# An antibody Fv against an immunity protein 63 domain

The target is an immunity protein 63 domain-containing protein from Weeksellaceae: MESQKLEIQINELADKIDVPLGLIPKINEANDYAKPFIDVGVGDIFYYVIRECGVEYERILYKDKDELLYRIFKDITFEMVANDELKNRNNHQDFRIILFKKQEELMRLLDDHWGGLIKSENDKYME

The starting antibody Fv has these heavy and light chains: VH: EVQLVESGGGLVQPGGSLRLSCAASGFTDSIKSFHWVRQAPGKGLEWVAGIFLNNGFIYYADSVKGRFTISADTSKNTAYLQMNSLRAEDTAVYYCARFPGPSGDKNSYWGQGTLVTVSS VL: DIQMTQSPSSLSASVGDRVTITCRASQFIDSSTLAWYQQKPGKAPKLLIYGASSLASGVPSRFSGSGSGTDFTLTISSLQPEDFATYYCQQQFGYPPTFGQGTKVEIK

In the starting model, the heavy chain meets a target helix at Asn11 and Asp15, the loop residue Asp18, and a hydrophobic patch at Met80 and Val81. The light chain lies against target Leu21, Gly22, Lys26, Tyr33 and Lys35. Numbering is sequential along each chain, with no antibody scheme applied.

Nothing here is measured: the structures are predictions, and changes in binding reflect how a structure prediction model scores each variant's interface. Each variant is built on the best design so far, the incumbent, and compared with it.

## CDR-L3 and the surface around target Asp18

Light Phe93Trp enlarges a ring that rests on target Gly22 and Tyr33. Predicted binding is essentially unchanged, so the starting design remains the incumbent. The tryptophan touches Gly22 and Lys35, while light Phe28 takes over the contact with Tyr33, apparently an even trade.

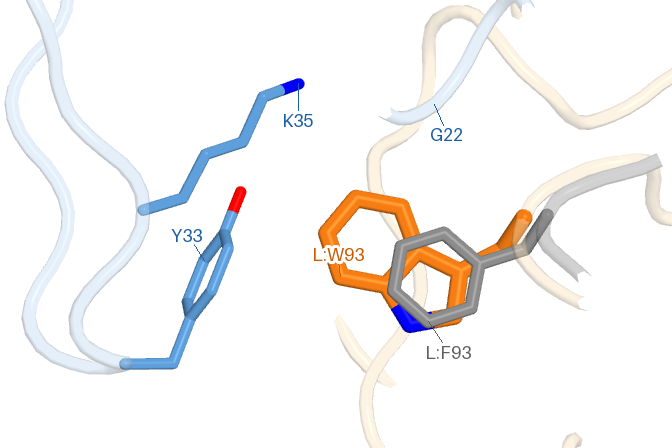
Light Phe93Trp beside target Gly22, Tyr33 and Lys35, with the old side chain gray, the new one orange and target residues blue. In every panel, a dashed line is a polar contact in that particular model; the text follows the consensus of the predictions, so the two can differ.

Heavy Asn55Tyr comes paired with light Phe93Tyr. Asn55 hydrogen-bonds to the target's Ile17 backbone and Asp18, and Phe93 lies on Gly22 and Tyr33. Predicted binding is far weaker, and the model cannot place the antibody reliably. Since position 93 accepts a larger ring, crowding at 55 is the likelier cause, though neither mutation is tested alone.

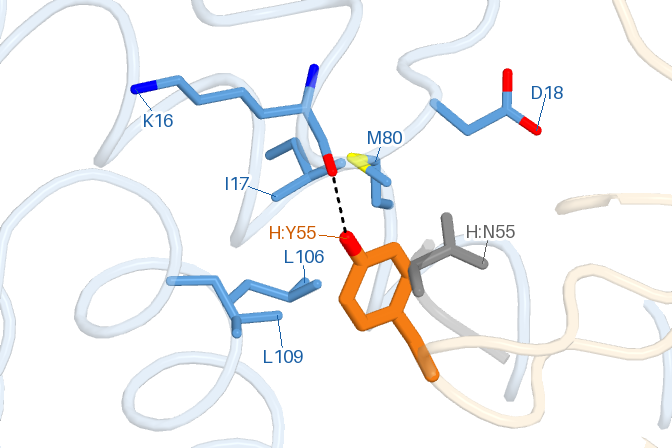
Heavy Asn55Tyr among target Lys16, Ile17, Asp18, Met80, Leu106 and Leu109.

Heavy Leu53Phe and light Tyr95Arg replace residues whose backbones hydrogen-bond to target Asp18 and Lys87, respectively. The pair is far inferior by the score. No dependable pose emerges; new side chains might disturb those backbone positions, but the cause is unresolved.

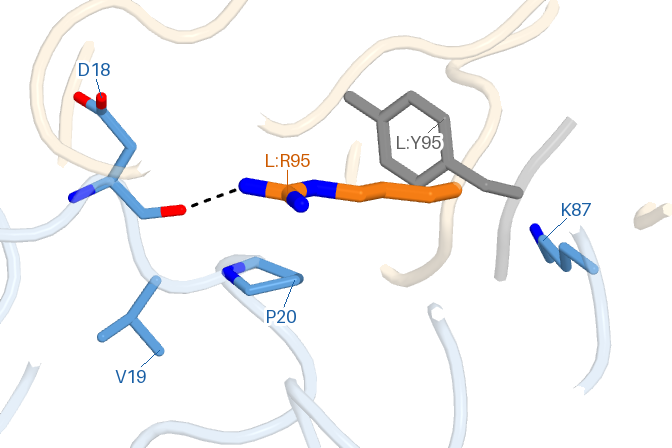
Light Tyr95Arg near target Asp18, Val19, Pro20 and Lys87.

The next variant combines heavy Asn54Lys and heavy Pro102Ile. Asn54 hydrogen-bonds to target Asp18 and the Asp15 backbone while touching Lys16 and Ile17; Pro102 sits against Asn11, Asp15, Leu21 and Ile24. The predicted effect is strongly negative, and the binding orientation becomes uncertain. Lysine complements the nearby acids in charge, but may be too long to reproduce asparagine's close hydrogen bonds. The isoleucine could also contribute.

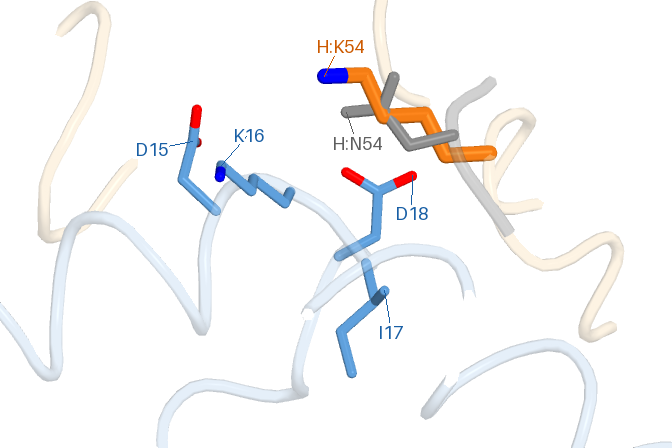
Heavy Asn54Lys alongside target Asp15, Lys16, Ile17 and Asp18.

Heavy Lys32Val removes a side chain that touches target Asp15, and heavy Asn54Tyr puts a ring in place of the amide bonded to Asp18. Together they make predicted binding much weaker, with no trustworthy pose. Losing a positive charge near Asp15 and crowding the Asp18 loop are both plausible reasons.

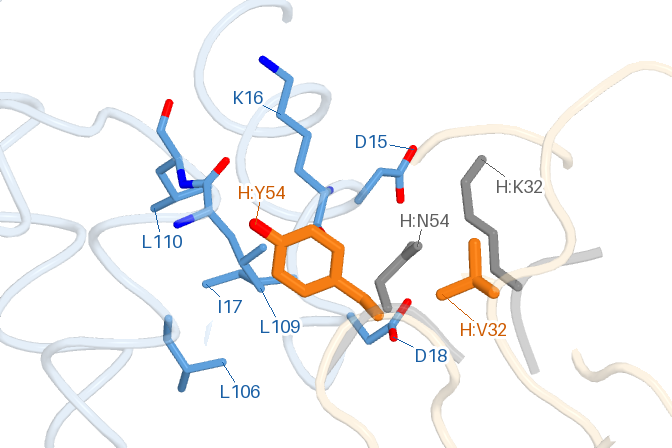
Heavy Asn54Tyr and heavy Lys32Val, laid onto the incumbent's pose, with target Asp15 to Asp18, Leu106, Leu109 and Leu110.

## The Met80 patch and CDR-L1

Heavy Phe57Arg changes the ring lying on target Met80, Val81 and Asp84, while light Ser32Gln lengthens a residue that only grazes Leu21. By the score, this variant is far inferior, and its placement is unreliable. Arginine could in principle pair with Asp84, but probably suits the greasy methionine and valine poorly. The glutamine's share is unknown.

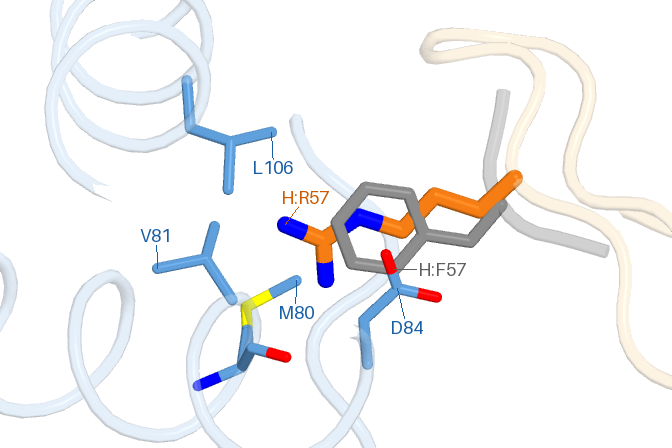
Heavy Phe57Arg, laid onto the incumbent's pose, with target Met80, Val81, Asp84 and Leu106.

Heavy Tyr59Phe alters a residue with no consistent target contact, and light Ser32Asp adds a charge at the serine near Leu21. The predicted effect is neutral, and neither is kept. Phe59 touches target Lys87, and light Asp32 forms a salt bridge with target Lys26. Light Asp30 loses its own bridge to that lysine, so one acid may simply be replacing another.

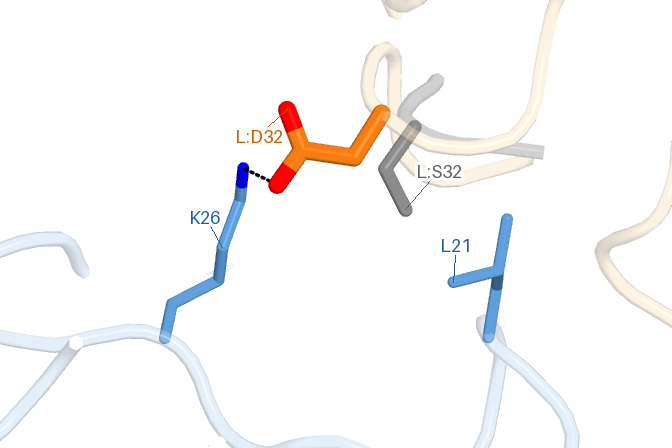
Light Ser32Asp near target Leu21 and Lys26.

## Heavy CDR-H2 and CDR-H3, with their light-chain neighbours

Heavy Asn54Trp, at the amide bonded to target Asp15 and Asp18, is combined with light Phe93Trp over Gly22 and Tyr33. Predicted binding is far weaker, and the model settles on no convincing complex. Because Phe93Trp alone is neutral, the evidence points to Trp54, whose bulk probably cannot fit against the Asp18 loop.

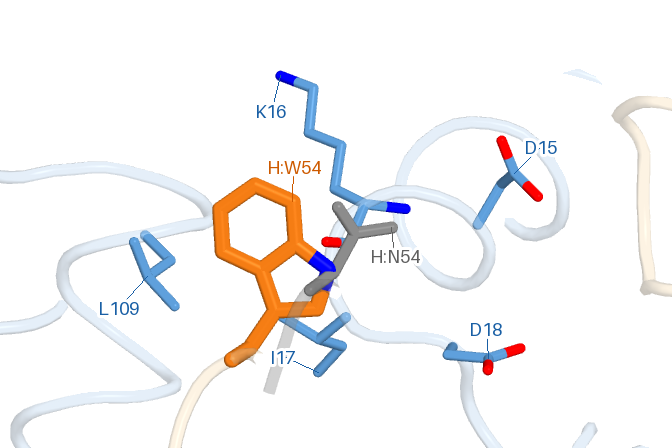
Heavy Asn54Trp with target Asp15, Lys16, Ile17, Asp18 and Leu109.

Heavy Pro102Ala trims the residue nestled among target Asn11, Asp15, Leu21 and Ile24; light Ile29Val shortens one with no steady contact. Predicted binding holds level, and the incumbent stays. Ala102 gives up the packing but hydrogen-bonds to Asn11 through its backbone, which may compensate, since alanine has the backbone NH that proline lacks. Val29 still makes no lasting contact.

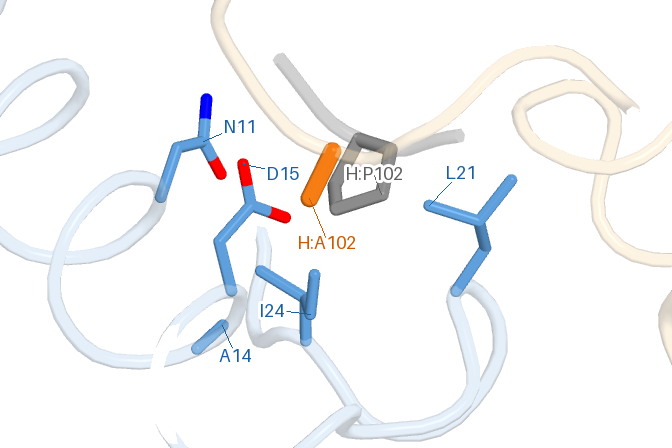
Heavy Pro102Ala facing target Asn11, Ala14, Asp15, Leu21 and Ile24.

Heavy Phe52Arg and heavy Asn55Asp both change residues pressed against target Asp18, the latter also bonded to the Ile17 backbone. The predicted effect is strongly negative, leaving no reliable pose. Asp55 would set one carboxylate beside another, and Arg52 removes an aromatic surface; either could be responsible.

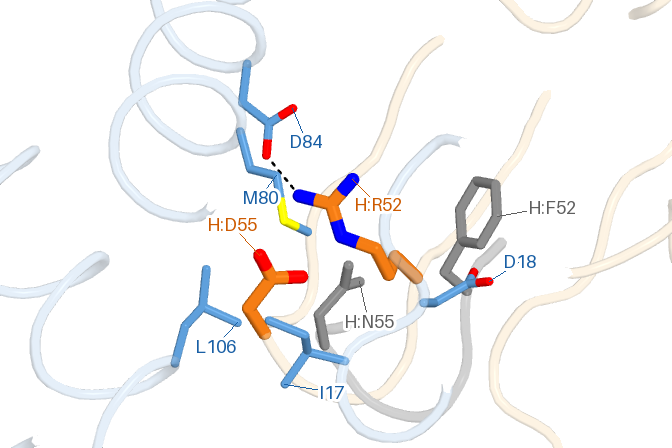
Heavy Asn55Asp and heavy Phe52Arg with target Ile17, Asp18, Met80, Asp84 and Leu106.

Heavy Asn55Ser shrinks that same neighbour of target Ile17 and Asp18, while light Phe28Arg replaces a ring with no stable contact. Predicted binding is stronger, and this becomes the incumbent. Ser55 hydrogen-bonds to Asp18 through both side chain and backbone, whereas Arg28 only brushes target Asp32. Heavy Phe57 now reaches Leu106 and light Gln92 reaches Leu21, although heavy Asn54 loses its Ile17 contact and its bond to the Asp15 backbone. A small hydroxyl plausibly fits Asp18 better, but the pairing leaves the credit uncertain.

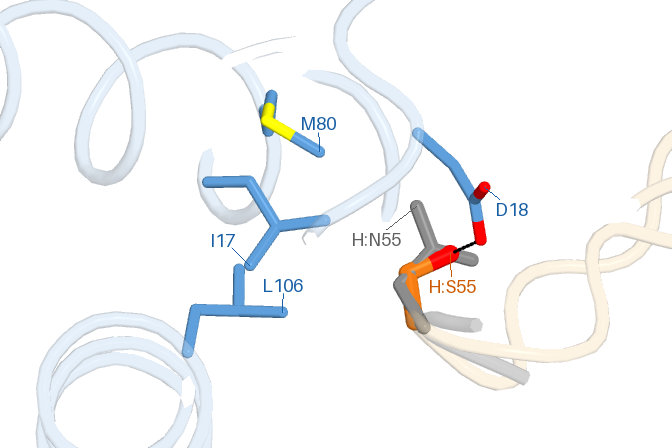
Heavy Asn55Ser among target Ile17, Asp18, Met80 and Leu106.

## Positions at the margins of the interface

Light Pro97Tyr changes a CDR-L3 residue with no steady target contact. It is superior by the score and is carried forward. Tyr97 makes no steady contact either, though heavy Pro102 now packs against target Ala14. The tyrosine may reposition neighbouring loops, but the contacts do not really explain the gain.

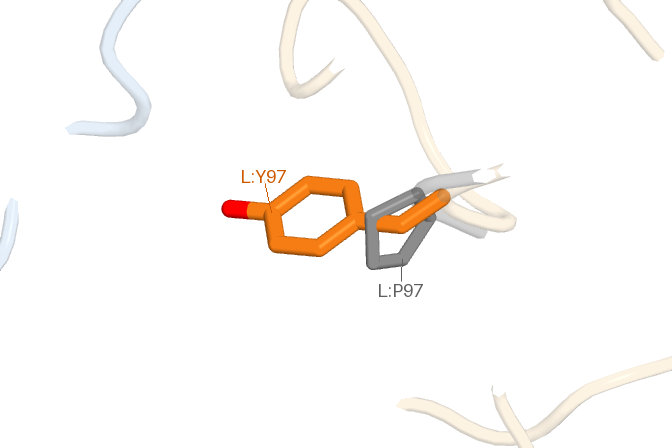
Light Pro97Tyr, with no target residue close enough to be drawn.

Heavy Ile58Thr makes a more polar residue of one that skims target Asp84. Predicted binding is weaker, so Ile58 stays. Thr58 lightly touches Asp84 and Asn88, while heavy Asn54 loses contact with Lys16 and heavy Ser55 loses a backbone hydrogen bond to Lys102. Isoleucine may therefore help hold CDR-H2 in shape.

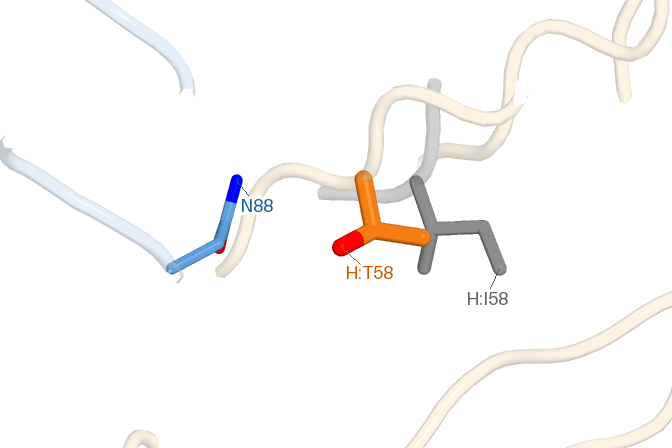
Heavy Ile58Thr near target Asn88.

## The target helices and the Lys26 edge

Heavy Phe57His alters the ring now covering target Met80, Val81, Asp84, Lys102 and Leu106. Alongside it, heavy Ser103Gly removes a side chain touching Asn11, Glu12 and Asp15. The variant is far inferior by the score and has no dependable pose. Like arginine, histidine may be too polar for this patch, although glycine could also loosen CDR-H3.

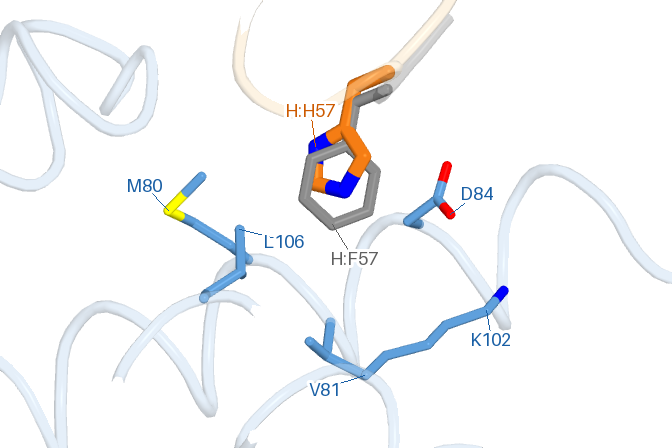
Heavy Phe57His with target Met80, Val81, Asp84, Lys102 and Leu106.

Heavy Asn54Arg replaces the residue bonded to target Asp18 and touching Lys16, and light Thr33Ser trims one resting on Leu21. The predicted effect is negative, and both are dropped. Arg54 merely grazes Asp15, Lys16, Asp18 and Leu109, Ser33 scarcely reaches Leu21, and heavy Ser55 no longer packs against Asp18. Light Phe93 gains a backbone hydrogen bond with Gly22, apparently too little to offset those losses.

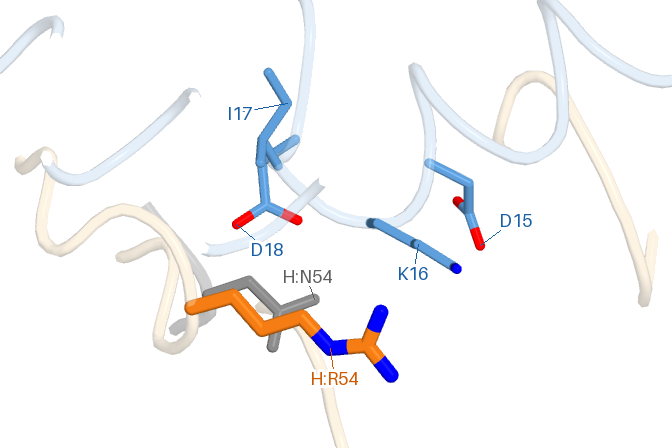
Heavy Asn54Arg beside target Asp15, Lys16, Ile17 and Asp18.

Light Arg28Phe restores the original ring where arginine by now bridges to target Asp32 and touches Tyr33. It comes with light Ser32Asp, at a serine just reaching target Leu21 and Lys26. Predicted binding is stronger, giving a new incumbent. Phe28 lies against target Asn31 and Tyr33, and light Asp32 forms a salt bridge with Lys26. Light Phe93 gains a backbone hydrogen bond with Gly22, while light Gln92 leaves Leu21. An acid suits this lysine-bearing edge, but the earlier variant containing Ser32Asp was neutral, so any benefit may depend on context.

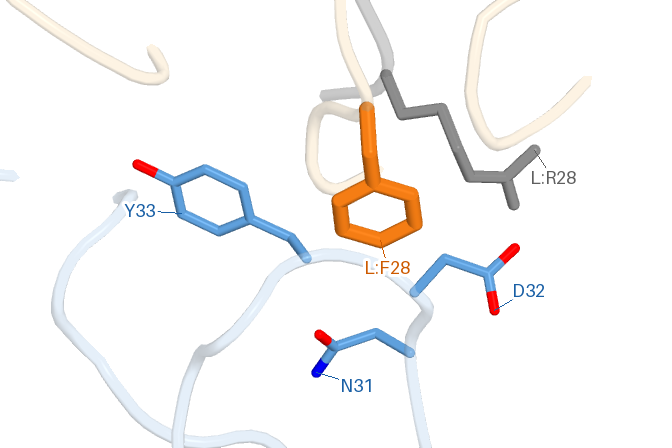
Light Arg28Phe near target Asn31, Asp32 and Tyr33.

Heavy Gly101Leu and heavy Ser103Thr add bulk to CDR-H3, where the glycine skims target Asp15 and Leu21 and the serine touches Asn11. Predicted binding is much weaker, and the incumbent stands. Thr103 keeps the Asn11 contact, but Leu101 finds no steady partner. Heavy Ser55 loses its packing and side-chain bond to Asp18, along with its backbone bond to Lys102, suggesting that a bulkier CDR-H3 shifts the whole heavy chain.

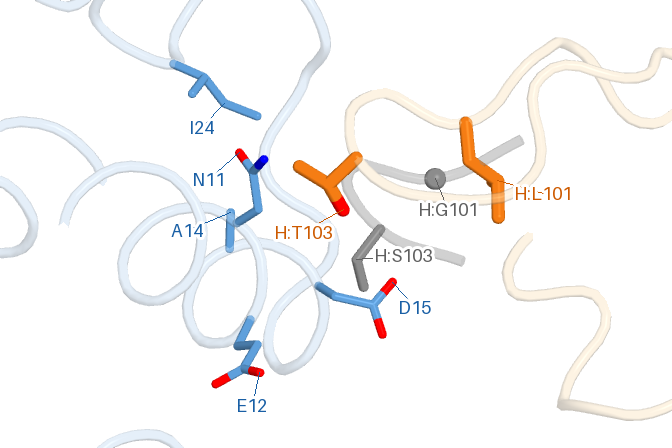
Heavy Ser103Thr and heavy Gly101Leu with target Asn11, Glu12, Ala14, Asp15 and Ile24.

## What this target wants

The best design carries heavy Asn55Ser, light Ser32Asp and light Pro97Tyr. Its modelled interface is confident, and its predicted binding is far stronger than the starting design's.

Its sequence is: VH: EVQLVESGGGLVQPGGSLRLSCAASGFTDSIKSFHWVRQAPGKGLEWVAGIFLNSGFIYYADSVKGRFTISADTSKNTAYLQMNSLRAEDTAVYYCARFPGPSGDKNSYWGQGTLVTVSS VL: DIQMTQSPSSLSASVGDRVTITCRASQFIDSDTLAWYQQKPGKAPKLLIYGASSLASGVPSRFSGSGSGTDFTLTISSLQPEDFATYYCQQQFGYPYTFGQGTKVEIK

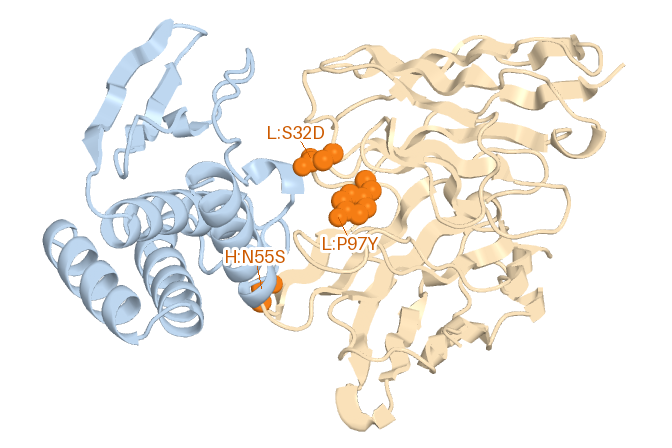
The whole final complex, with the target pale blue, the binder pale orange and side chains that differ from the start as orange spheres.

The predictions favor compact, neutral hydrogen-bonding residues around target Asp18: heavy Asn54 and Ser55, flanked by Phe52. They favor a hydrophobic ring at heavy 57 over target Met80, Val81 and Leu106, with heavy Ile58 beside it, and small residues at heavy 101 to 103 against the Asn11 helix.

The preferred design also matches charges at the edges. Heavy Lys32 and Lys65 pair with target Asp15 and Glu85, and light Asp30 and Asp32 with target Lys35 and Lys26. Light Phe28 covers target Tyr33, light 93 accepts phenylalanine or tryptophan over Gly22, and tyrosine at light 97 seems to help indirectly.

The predictions argue against large or charged residues at heavy 54 and 55, polar replacements at heavy 57 and 58, and extra bulk in CDR-H3. Most of these warnings come from paired mutations, so they apply more firmly to the combinations than to any single change.